# Reading substitutions in a minibinder for a GH26 protein

The starting design is a 65-residue minibinder that lays two helices and adjoining loops against a GH26 domain-containing protein from Gryllotalpicola.

Target sequence: MAETPPIDAHATVFEIGGIEVLAGHNVAGVPFLTLARQIRDAHEAGIPIVLHWSSVNPLTHGDAGHNTAPMSVASVLPGGDNHEKYVRWLDHVAMFIEQLTDASGQPIPLVFDLFHEHAGDRFWWTVGGEHPCATPEEFDALGRFTVEYLSGLSGLRTVVYRVES

Starting binder sequence: MRRRMSALERFLASKADMLERWADRGFDVELVAAMLRNQNARASQYSREELIAVIREVLEERRRQ

In silico complex, binder last:
Amino acid sequence: MAETPPIDAHATVFEIGGIEVLAGHNVAGVPFLTLARQIRDAHEAGIPIVLHWSSVNPLTHGDAGHNTAPMSVASVLPGGDNHEKYVRWLDHVAMFIEQLTDASGQPIPLVFDLFHEHAGDRFWWTVGGEHPCATPEEFDALGRFTVEYLSGLSGLRTVVYRVES
Amino acid sequence: MRRRMSALERFLASKADMLERWADRGFDVELVAAMLRNQNARASQYSREELIAVIREVLEERRRQ
């Protein structure tokens, strides 16, 4: 497991939620074509790149207003009913990241800030709130699996992973 | 003329390692073409059929090597 790097205060955060289901635009309505160009432009300007992934909930399929549910994290861990779907979602994330190259074709360095705001109650991976989506142990397992899976893909060697604990 | 298609051929040949990785992960050429059109500014300028044809050629050339 790589160290959790600090977030550069001058970094720009880009949202890639929606890519896991191959949407044409992210959850904020920005087309992925535009997002990729914005990331390249920021990199060329010397701005550090951070990715957030506000993915839809794999258990509930994440329509508006249903982004949390008990057992969401347990369902994607190895052995869970949604584990294979979650791995496929990670493949879709990786395919987008692999296309992020500079003008010379070199991978753009970026920090993937996984599972942001996990202590709150807004996302399917959170441990907060009255009916949490994860125990702390399940959240830790989610982070470990996700980093191990993505870092094992040969096309993502320049990605640095951050999971707050 | 074929200048436009030659540009696509050069571009996707330069991405052959990436295309091969995606094929190895089980993504078929039609899905790859659709993803490229939605995610890659250079690829978005070509039809799905044009992308499929060139992706296949790049992957076949890799198998010959």
């Amino acid at each position: 497991m790589a160290e959790t790097p600090p977030i550069d205060a001058h970094a720009t955060v880009f949202e890639i939620g929606g890519i896991e289901v191959l949407a044409g635009h992210n959850v904020a309505g920005v087309p992925f074509l535009t997002l990729a160009r914005q990331i390249r432009d920021a990199h060329e300007a010397g701005i550090p790149i951070v990715l957030h992934w506000s993915s839809v909930n794999p258990l509930t399929h994440g329509d508006a207003g249903h982004n949390t549910a008990p057992m969401s994290v347990a369902s994607v861990l190895p052995g869970g009913d949604n584990h294979e779907k979650y791995v496929r979602w990670l493949d879709h994330v990786a395919m987008f990241i692999e296309q992020l190259t500079d003008a010379s074709g070199q991978p753009i360095p970026l920090v993937f800030d996984l599972f942001h705001e996990h202590a709150g109650d807004r996302f399917w991976w959170t441990v907060g709130g009255e009916h949490p989506c994860a125990t702390p142990e399940e959240f830790d397992a989610l982070g470990r699996f996700t980093v191990e899976y993505l870092s094992g893909l040969s096309g993502l060697r320049t990605v640095v992973y951050r999971v707050e604990s | 003329m074929r200048r436009r298609m030659s540009a696509l051929e050069r571009f996707l040949a330069s991405k052959a390692d990436m295309l091969e990785r995606w094929a190895d992960r089980g993504f078929d050429v039609e899905l790859v073409a659709a993803m490229l059109r939605n995610q890659n500014a250079r690829a978005s300028q070509y039809s799905r059929e044009e992308l499929i044809a060139v992706i296949r050629e790049v992957l076949e050339e890799r198998r010959r090597q």

Every structure here is modelled, and each effect on binding is a computational judgement of that model's interface, not a measurement.

The binder's first helix places M18, R21, W22 and R25 around target M95, E98 and Q99, while binder F27 rests on target R88, D91, H92 and M95. The second helix and the loop after it reach target I19, L22, L33, F96 and Q99. Each mutant is built on and compared with the template, the best design so far.

## N38E, Q39I and N40S

Binder N38 makes a backbone hydrogen bond with target L33. Q39 lies against target I19 and F96 and, like N40, hydrogen-bonds to target Q99. What follows from replacing all three?

Prediction: The modelled interface deteriorates sharply, with no reliable pose. Disturbing neighbouring hydrogen bonds together may be responsible, but no substitution can be singled out.

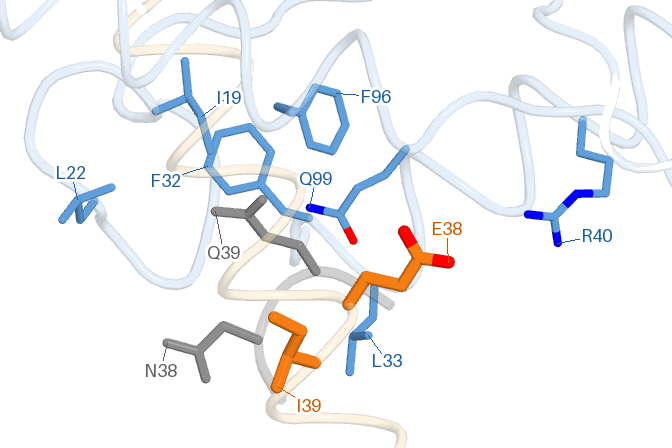
Q39I and N38E overlaid on the earlier pose near target L33, F96 and Q99, with old side chains gray, new ones orange and target residues blue. Each close-up shows one of several predicted models, with close polar atoms joined by dashes; the text counts only contacts that most of the models share.

## R25A and L36F

Binder R25 forms a salt bridge with target E98 and touches L153; binder L36 only grazes target Q99. How do alanine and phenylalanine fare?

Prediction: The pair is predicted to be very damaging, and placement becomes uncertain. Alanine cannot supply the charge pair, though the bulkier phenylalanine may also contribute.

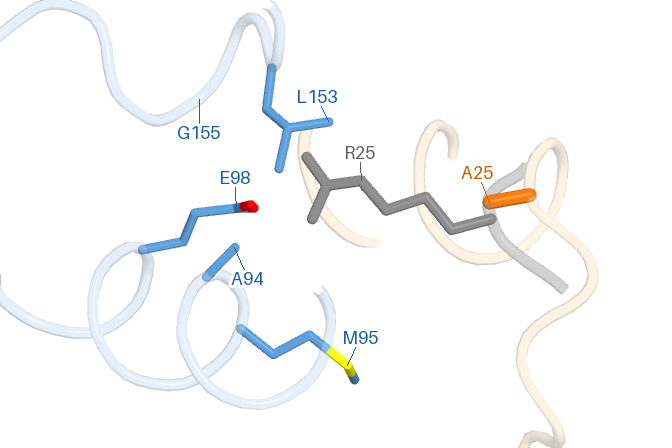
R25A overlaid on the earlier pose, near target E98 and L153.

## Q39N

Binder Q39 spans target I19, F96 and Q99. What does shortening it by one carbon do?

Prediction: This is a much poorer predicted binder. N39 retains only target F96, suggesting that the same amide on a shorter stalk cannot fill the site.

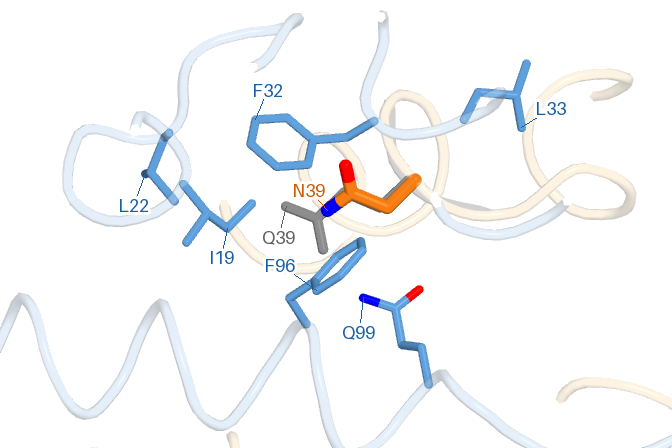
Q39N beside target I19, F96 and Q99.

## K15N, M35D and N40S

Binder K15 brushes target T101, M35 covers target L22 and M95, and N40 hydrogen-bonds to target Q99. How do smaller polar residues compare?

Prediction: The mutant is far inferior by the score and has no dependable pose. Aspartate against a hydrophobic patch is a plausible cause, since burying charge is costly, but it is not tested alone.

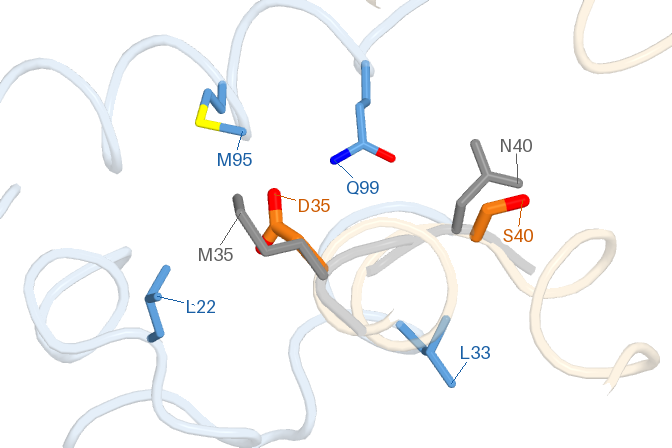
M35D and N40S overlaid on the earlier pose, near target L22, M95 and Q99.

## R25N and S44L

Binder R25 pairs with target E98, and S44 sits against target L33. What happens with asparagine and leucine there?

Prediction: Affinity is expected to fall steeply, and the model cannot place the binder with confidence. Asparagine lacks arginine's reach and charge, although L44 could share the blame.

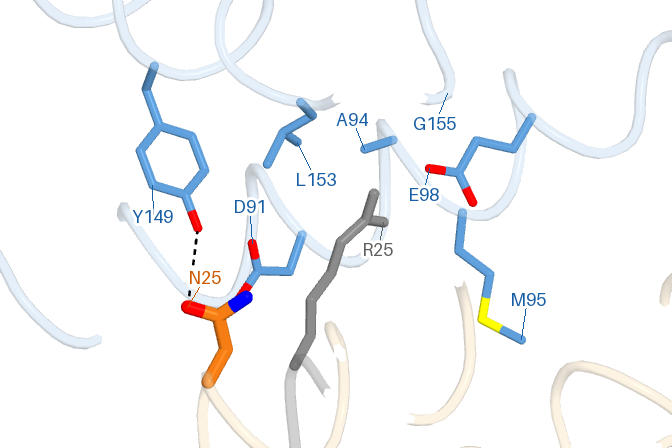
R25N near target D91, E98 and L153.

## R25I

Binder R25 meets both acidic E98 and hydrophobic L153 on the target. What does a purely hydrophobic side chain do here?

Prediction: The substitution is predicted to be severely damaging, leaving no trustworthy pose. This isolates position 25 and suggests that it needs a long, positively charged side chain.

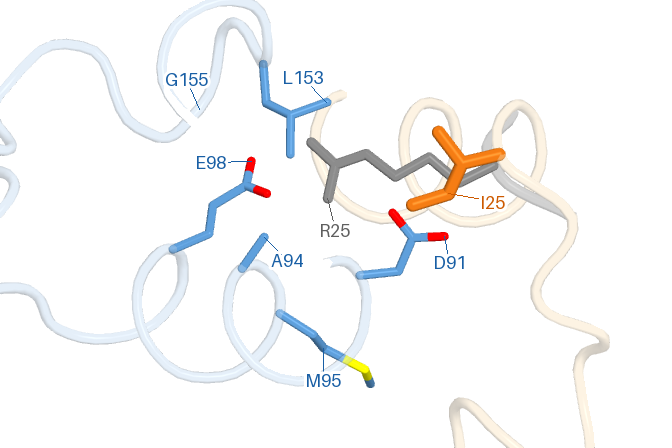
R25I near target D91, E98 and L153.

## R21I and L36N

Binder R21 also forms a salt bridge with target E98 and touches G155, while binder L36 skims target Q99. What is the effect of replacing both?

Prediction: The modelled interface deteriorates greatly and the pose is unresolved. Losing the bridge is a likely factor, though asparagine could also unsettle the second helix.

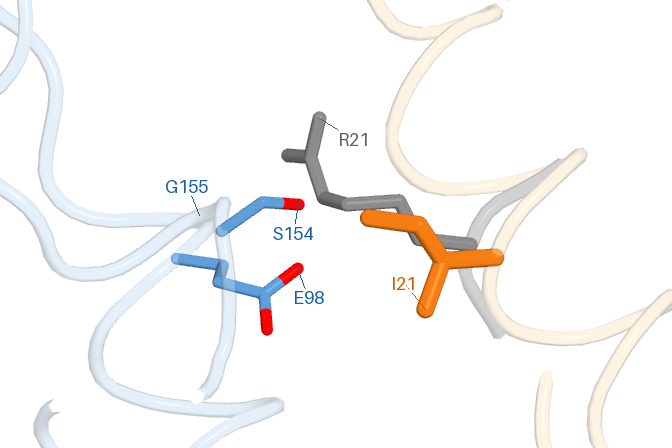
R21I overlaid on the earlier pose, near target E98 and G155.

## Q39I

Binder Q39 combines a hydrogen bond to target Q99 with packing against I19 and F96. How does isoleucine alone compare?

Prediction: It is predicted to be tolerated, with no clear change, and the template stays. I39 touches target F96 and Q99, with a backbone hydrogen bond to the latter, while binder M35 picks up target I19. Nonpolar bulk apparently compensates for the amide, as the shorter asparagine does not.

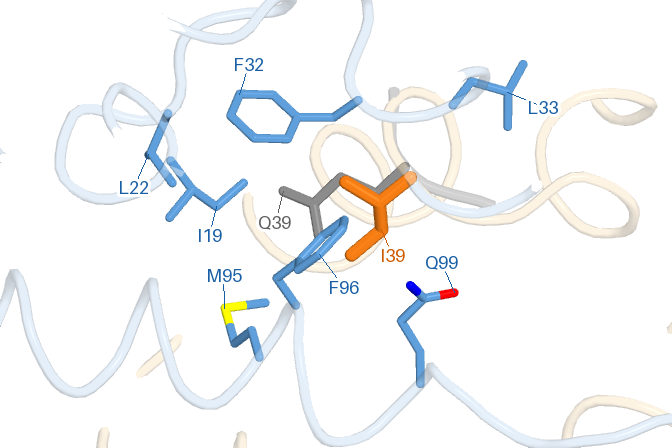
Q39I among target I19, F96 and Q99.

## A41L

Binder A41, in a loop, makes only glancing contact with target L33. What comes of enlarging it?

Prediction: Leucine is predicted to be advantageous, and this mutant becomes the template. L41 nestles against target A36, R37 and R40, though binder R21 leaves target G155. Arginines have long nonpolar stems, so leucine probably buries surface that alanine cannot reach.

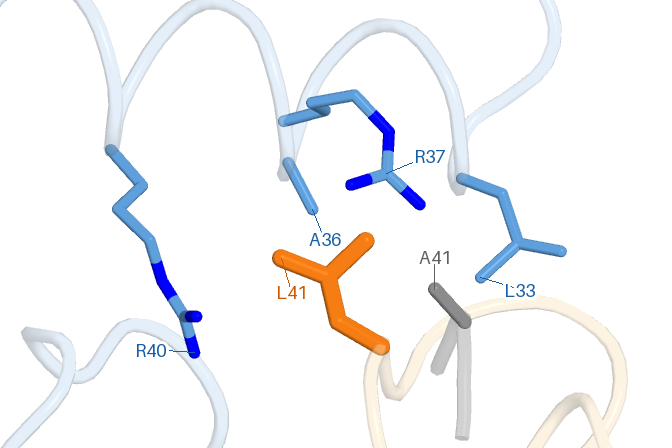
A41L beside target L33, A36, R37 and R40.

## R21H, N40Y and L41V

Binder R21 pairs with target E98, N40 hydrogen-bonds to target Q99, and L41 covers target A36, R37 and R40. How do histidine, tyrosine and valine perform?

Prediction: Together they are expected to reduce affinity greatly, and no convincing pose emerges. Histidine is mostly uncharged, tyrosine bulky and valine short, so any of them could be responsible.

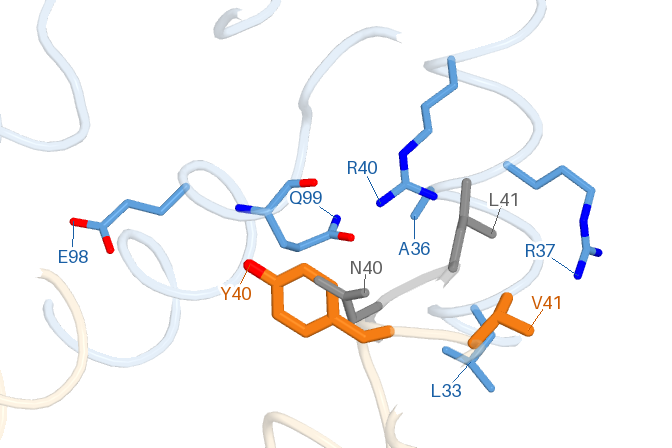
L41V and N40Y near target A36, R37, R40 and Q99.

## K15F, M35K and Q39I

Binder K15 grazes target T101 and G105, M35 lies on target L22 and M95, and Q39 contacts target I19, F96 and Q99. What does this combination do?

Prediction: The mutant is a poorer predicted binder, and its pose shifts. F15 meets target M95 and E98, K35 hydrogen-bonds to the backbone of target I19 and V21, and I39 touches target I19, F32 and M95. Binder R21 trades target E98 for D91, while binder M18 and W22 also lose E98 contacts. The new interactions seemingly fail to repay those losses.

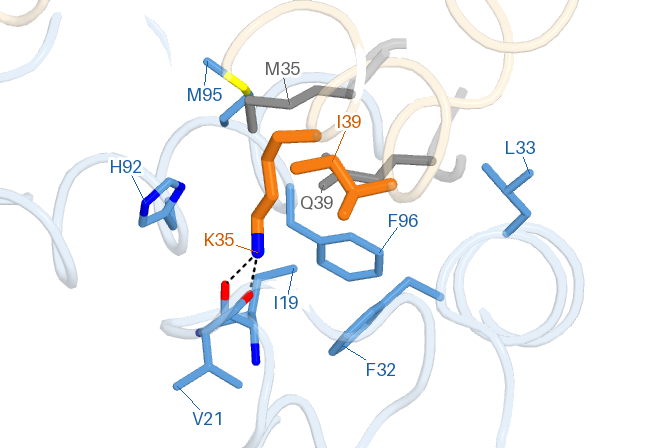
Q39I and M35K among target I19, V21, F32, H92 and M95.

## N38Q and R42E

Binder N38 bonds to target L33 through the backbone, and R42 scarcely reaches target A103. What follows from lengthening one and reversing the other's charge?

Prediction: The modelled interface improves, and both substitutions join the template. Q38 keeps the backbone bond, while E42 gains a salt bridge with target R40. That charge pair is an appealing explanation, but neither change is tested separately.

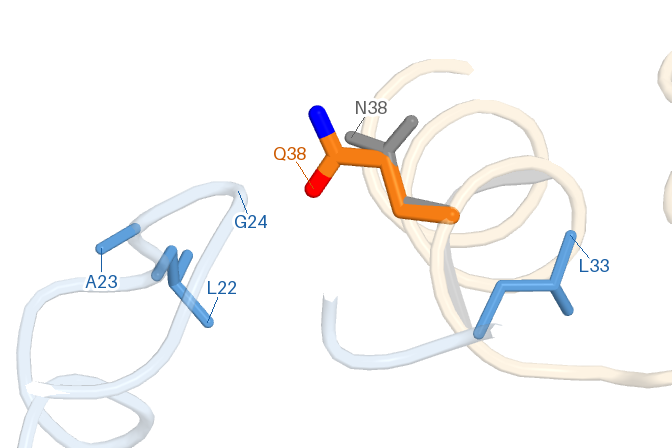
N38Q near target L22, A23, G24 and L33.

## Q39I with Q38, L41 and E42

In this template, binder Q39 touches target F96 and hydrogen-bonds to Q99. How does isoleucine fare among the altered neighbours?

Prediction: Predicted binding is essentially unchanged, so Q39 stays. I39 lies against target F96 and Q99. Binder R25 gains a bridge to target D91 but leaves L153, and binder L31 leaves target L22. Gains and losses appear to cancel.

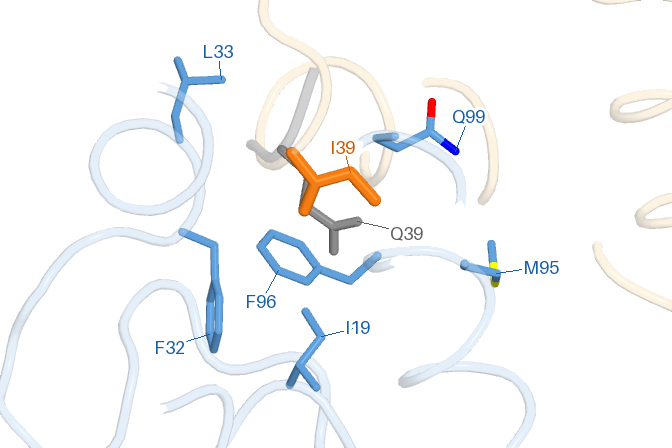
Q39I beside target F96 and Q99.

## L31F, Q39L and L41D

Binder L31 touches target L22, Q39 meets target F96 and Q99, and L41 covers target L33, A36, R37 and R40. What do two hydrophobic replacements and an acid bring?

Prediction: The mutant is far inferior by the score. F31 adds target M95, and L39 reaches target I19, F32 and F96. D41 forms a salt bridge with target R37 but gives up leucine's other contacts, and binder E42 loses target R40. One exposed charge pair may be poor compensation, though the three effects cannot be separated.

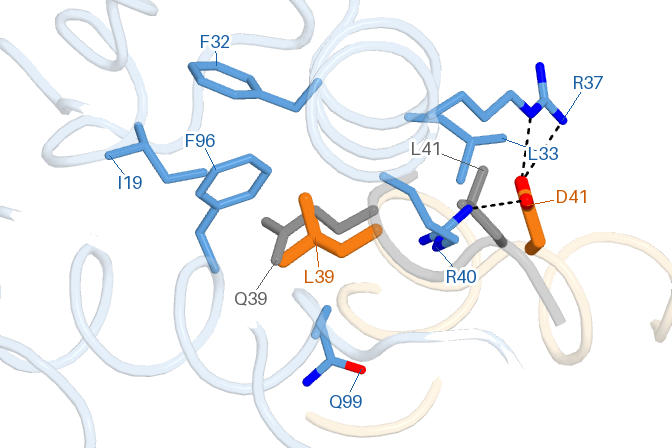
Q39L and L41D near target I19, F32, R37, R40 and F96.

## W22L, M35A and N40S

Binder W22 rests on target M95 and Q99 and hydrogen-bonds to E98. M35 covers target L22 and M95, and N40 bonds to target Q99. What happens when all three shrink?

Prediction: The set is expected to enhance affinity and is carried into the template. Binder L22 and A35 both touch target M95, and S40 touches target Q99. Binder K15 gains a hydrogen bond to the backbone of target E98, M18 reaches target M95, and R21 reaches target L153. Binder R25 lets go of target E98 and L153, and F27 of target M95. Smaller side chains may let the helices settle differently, but the contacts do not clearly explain the gain.

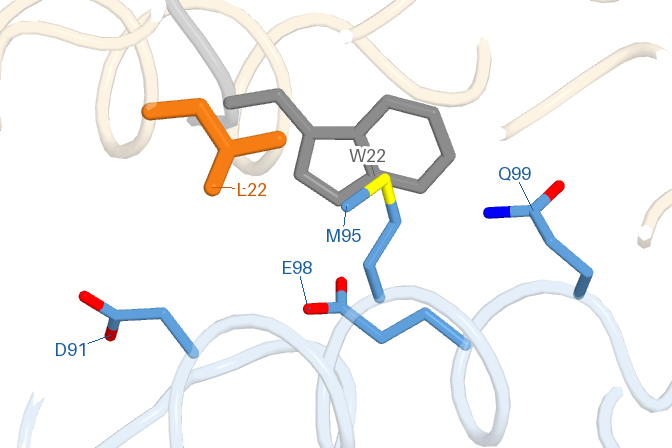
W22L near target M95, E98 and Q99.

## F11H, R21I and S44V

Binder F11 brushes target Q99, R21 pairs with target E98 and touches L153, and S44 lies by target L33. How does replacing these three turn out?

Prediction: The modelled interface deteriorates substantially, and the pose moves. H11 and V44 keep similar contacts, but I21 only skims target D91, Y149 and L153. Binder F27 loses target D91, and A35 loses target M95. The missing salt bridge is the likeliest cause, though it is not isolated.

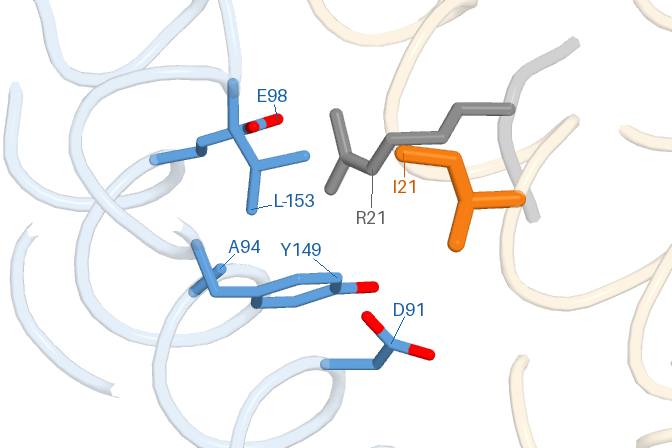
R21I near target D91, E98, Y149 and L153.

## L41N

Binder L41 lies across target A36, R37 and R40. How does a polar residue of similar size compare?

Prediction: Asparagine is predicted to be highly damaging, and the binder's position becomes uncertain. Size alone seems insufficient: this patch appears to favor nonpolar bulk.

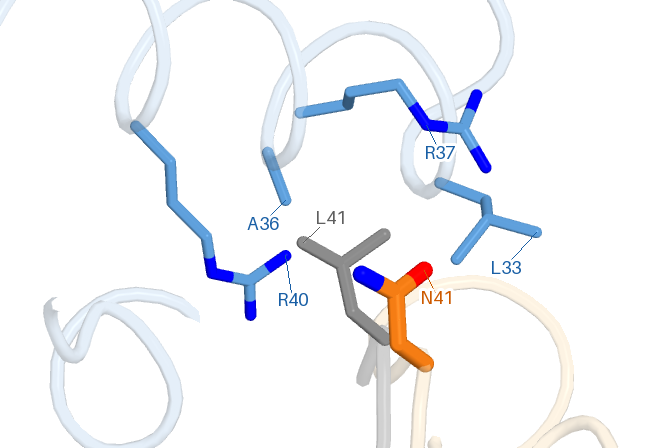
L41N near target A36, R37 and R40.

## K15Y

Binder K15 now hydrogen-bonds to the backbone of target E98. What does an aromatic ring do in its place?

Prediction: The result is a much poorer predicted binder. Y15 leans on target E98 and Q99 but loses the hydrogen bond, which lysine's flexible, charged tip is probably better suited to make.

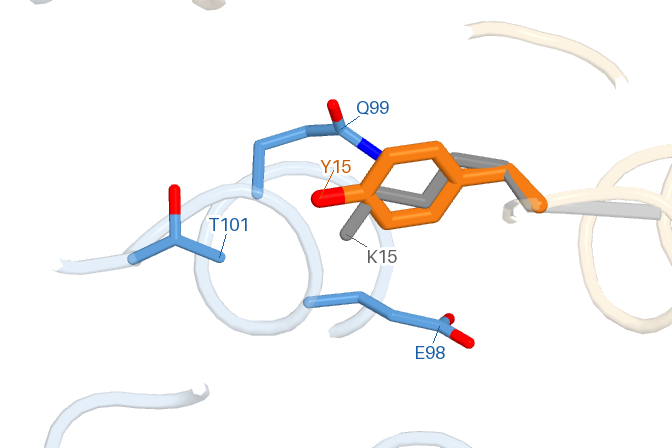
K15Y beside target E98, Q99 and T101.

## R25G

Binder R25 now forms a salt bridge with target D91 and both touches and hydrogen-bonds to Y149. What follows from removing its side chain?

Prediction: Affinity is expected to drop sharply. G25 has no consistent target contact. Binder Q39 leaves target I19 for M95 and a bond to the F96 backbone, and S40 bonds to target Q99, apparently without making up the loss. Glycine may also weaken the helix.

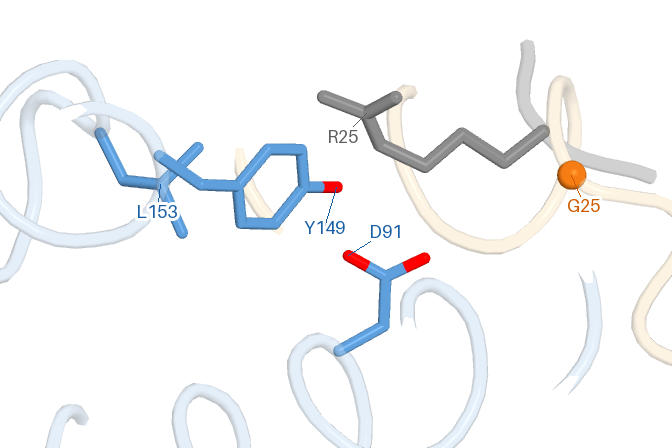
R25G near target D91, Y149 and L153.

## What this target wants from a binder

The best design carries W22L, M35A, N38Q, N40S, A41L and R42E. It is a far better predicted binder than the start, with a confidently modelled interface.

Final binder sequence: MRRRMSALERFLASKADMLERLADRGFDVELVAAALRQQSLEASQYSREELIAVIREVLEERRRQ

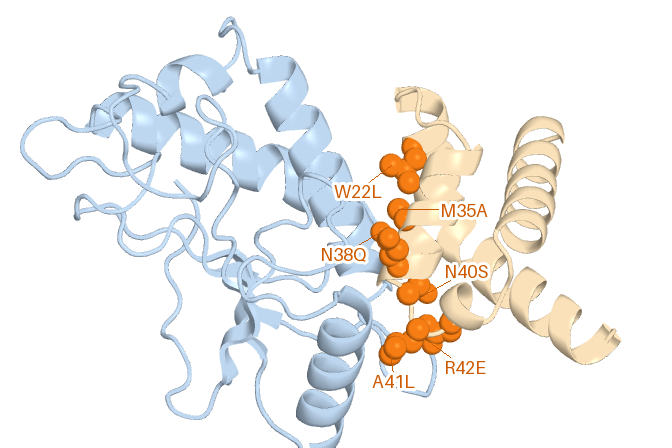
The final complex, with the target pale blue, the binder pale orange and side chains that differ from the start shown as orange spheres.

The predictions favor long, positively charged side chains on the first helix: R25 toward target D91 and Y149, K15 toward the backbone of target E98 and, on less direct evidence, R21 toward its carboxylate. Around target M95 they favor nonpolar packing from binder M18, L22, A35 and L36, with F27 nearby on target R88, D91 and H92. The smaller residues at 22, 35 and 40 are supported only as a set.

Binder position 39 accepts glutamine or isoleucine against target F96, and Q38 holds target L33 through its backbone. In the following loop, the predictions favor leucine at 41 against target A36, R37 and R40, and probably an acid at 42 to pair with target R40.

They argue against replacing R25 with shorter, uncharged residues, putting tyrosine at 15, shortening Q39 to asparagine or making position 41 polar. Charge at 35 also looks unfavorable, although it appears only alongside other substitutions.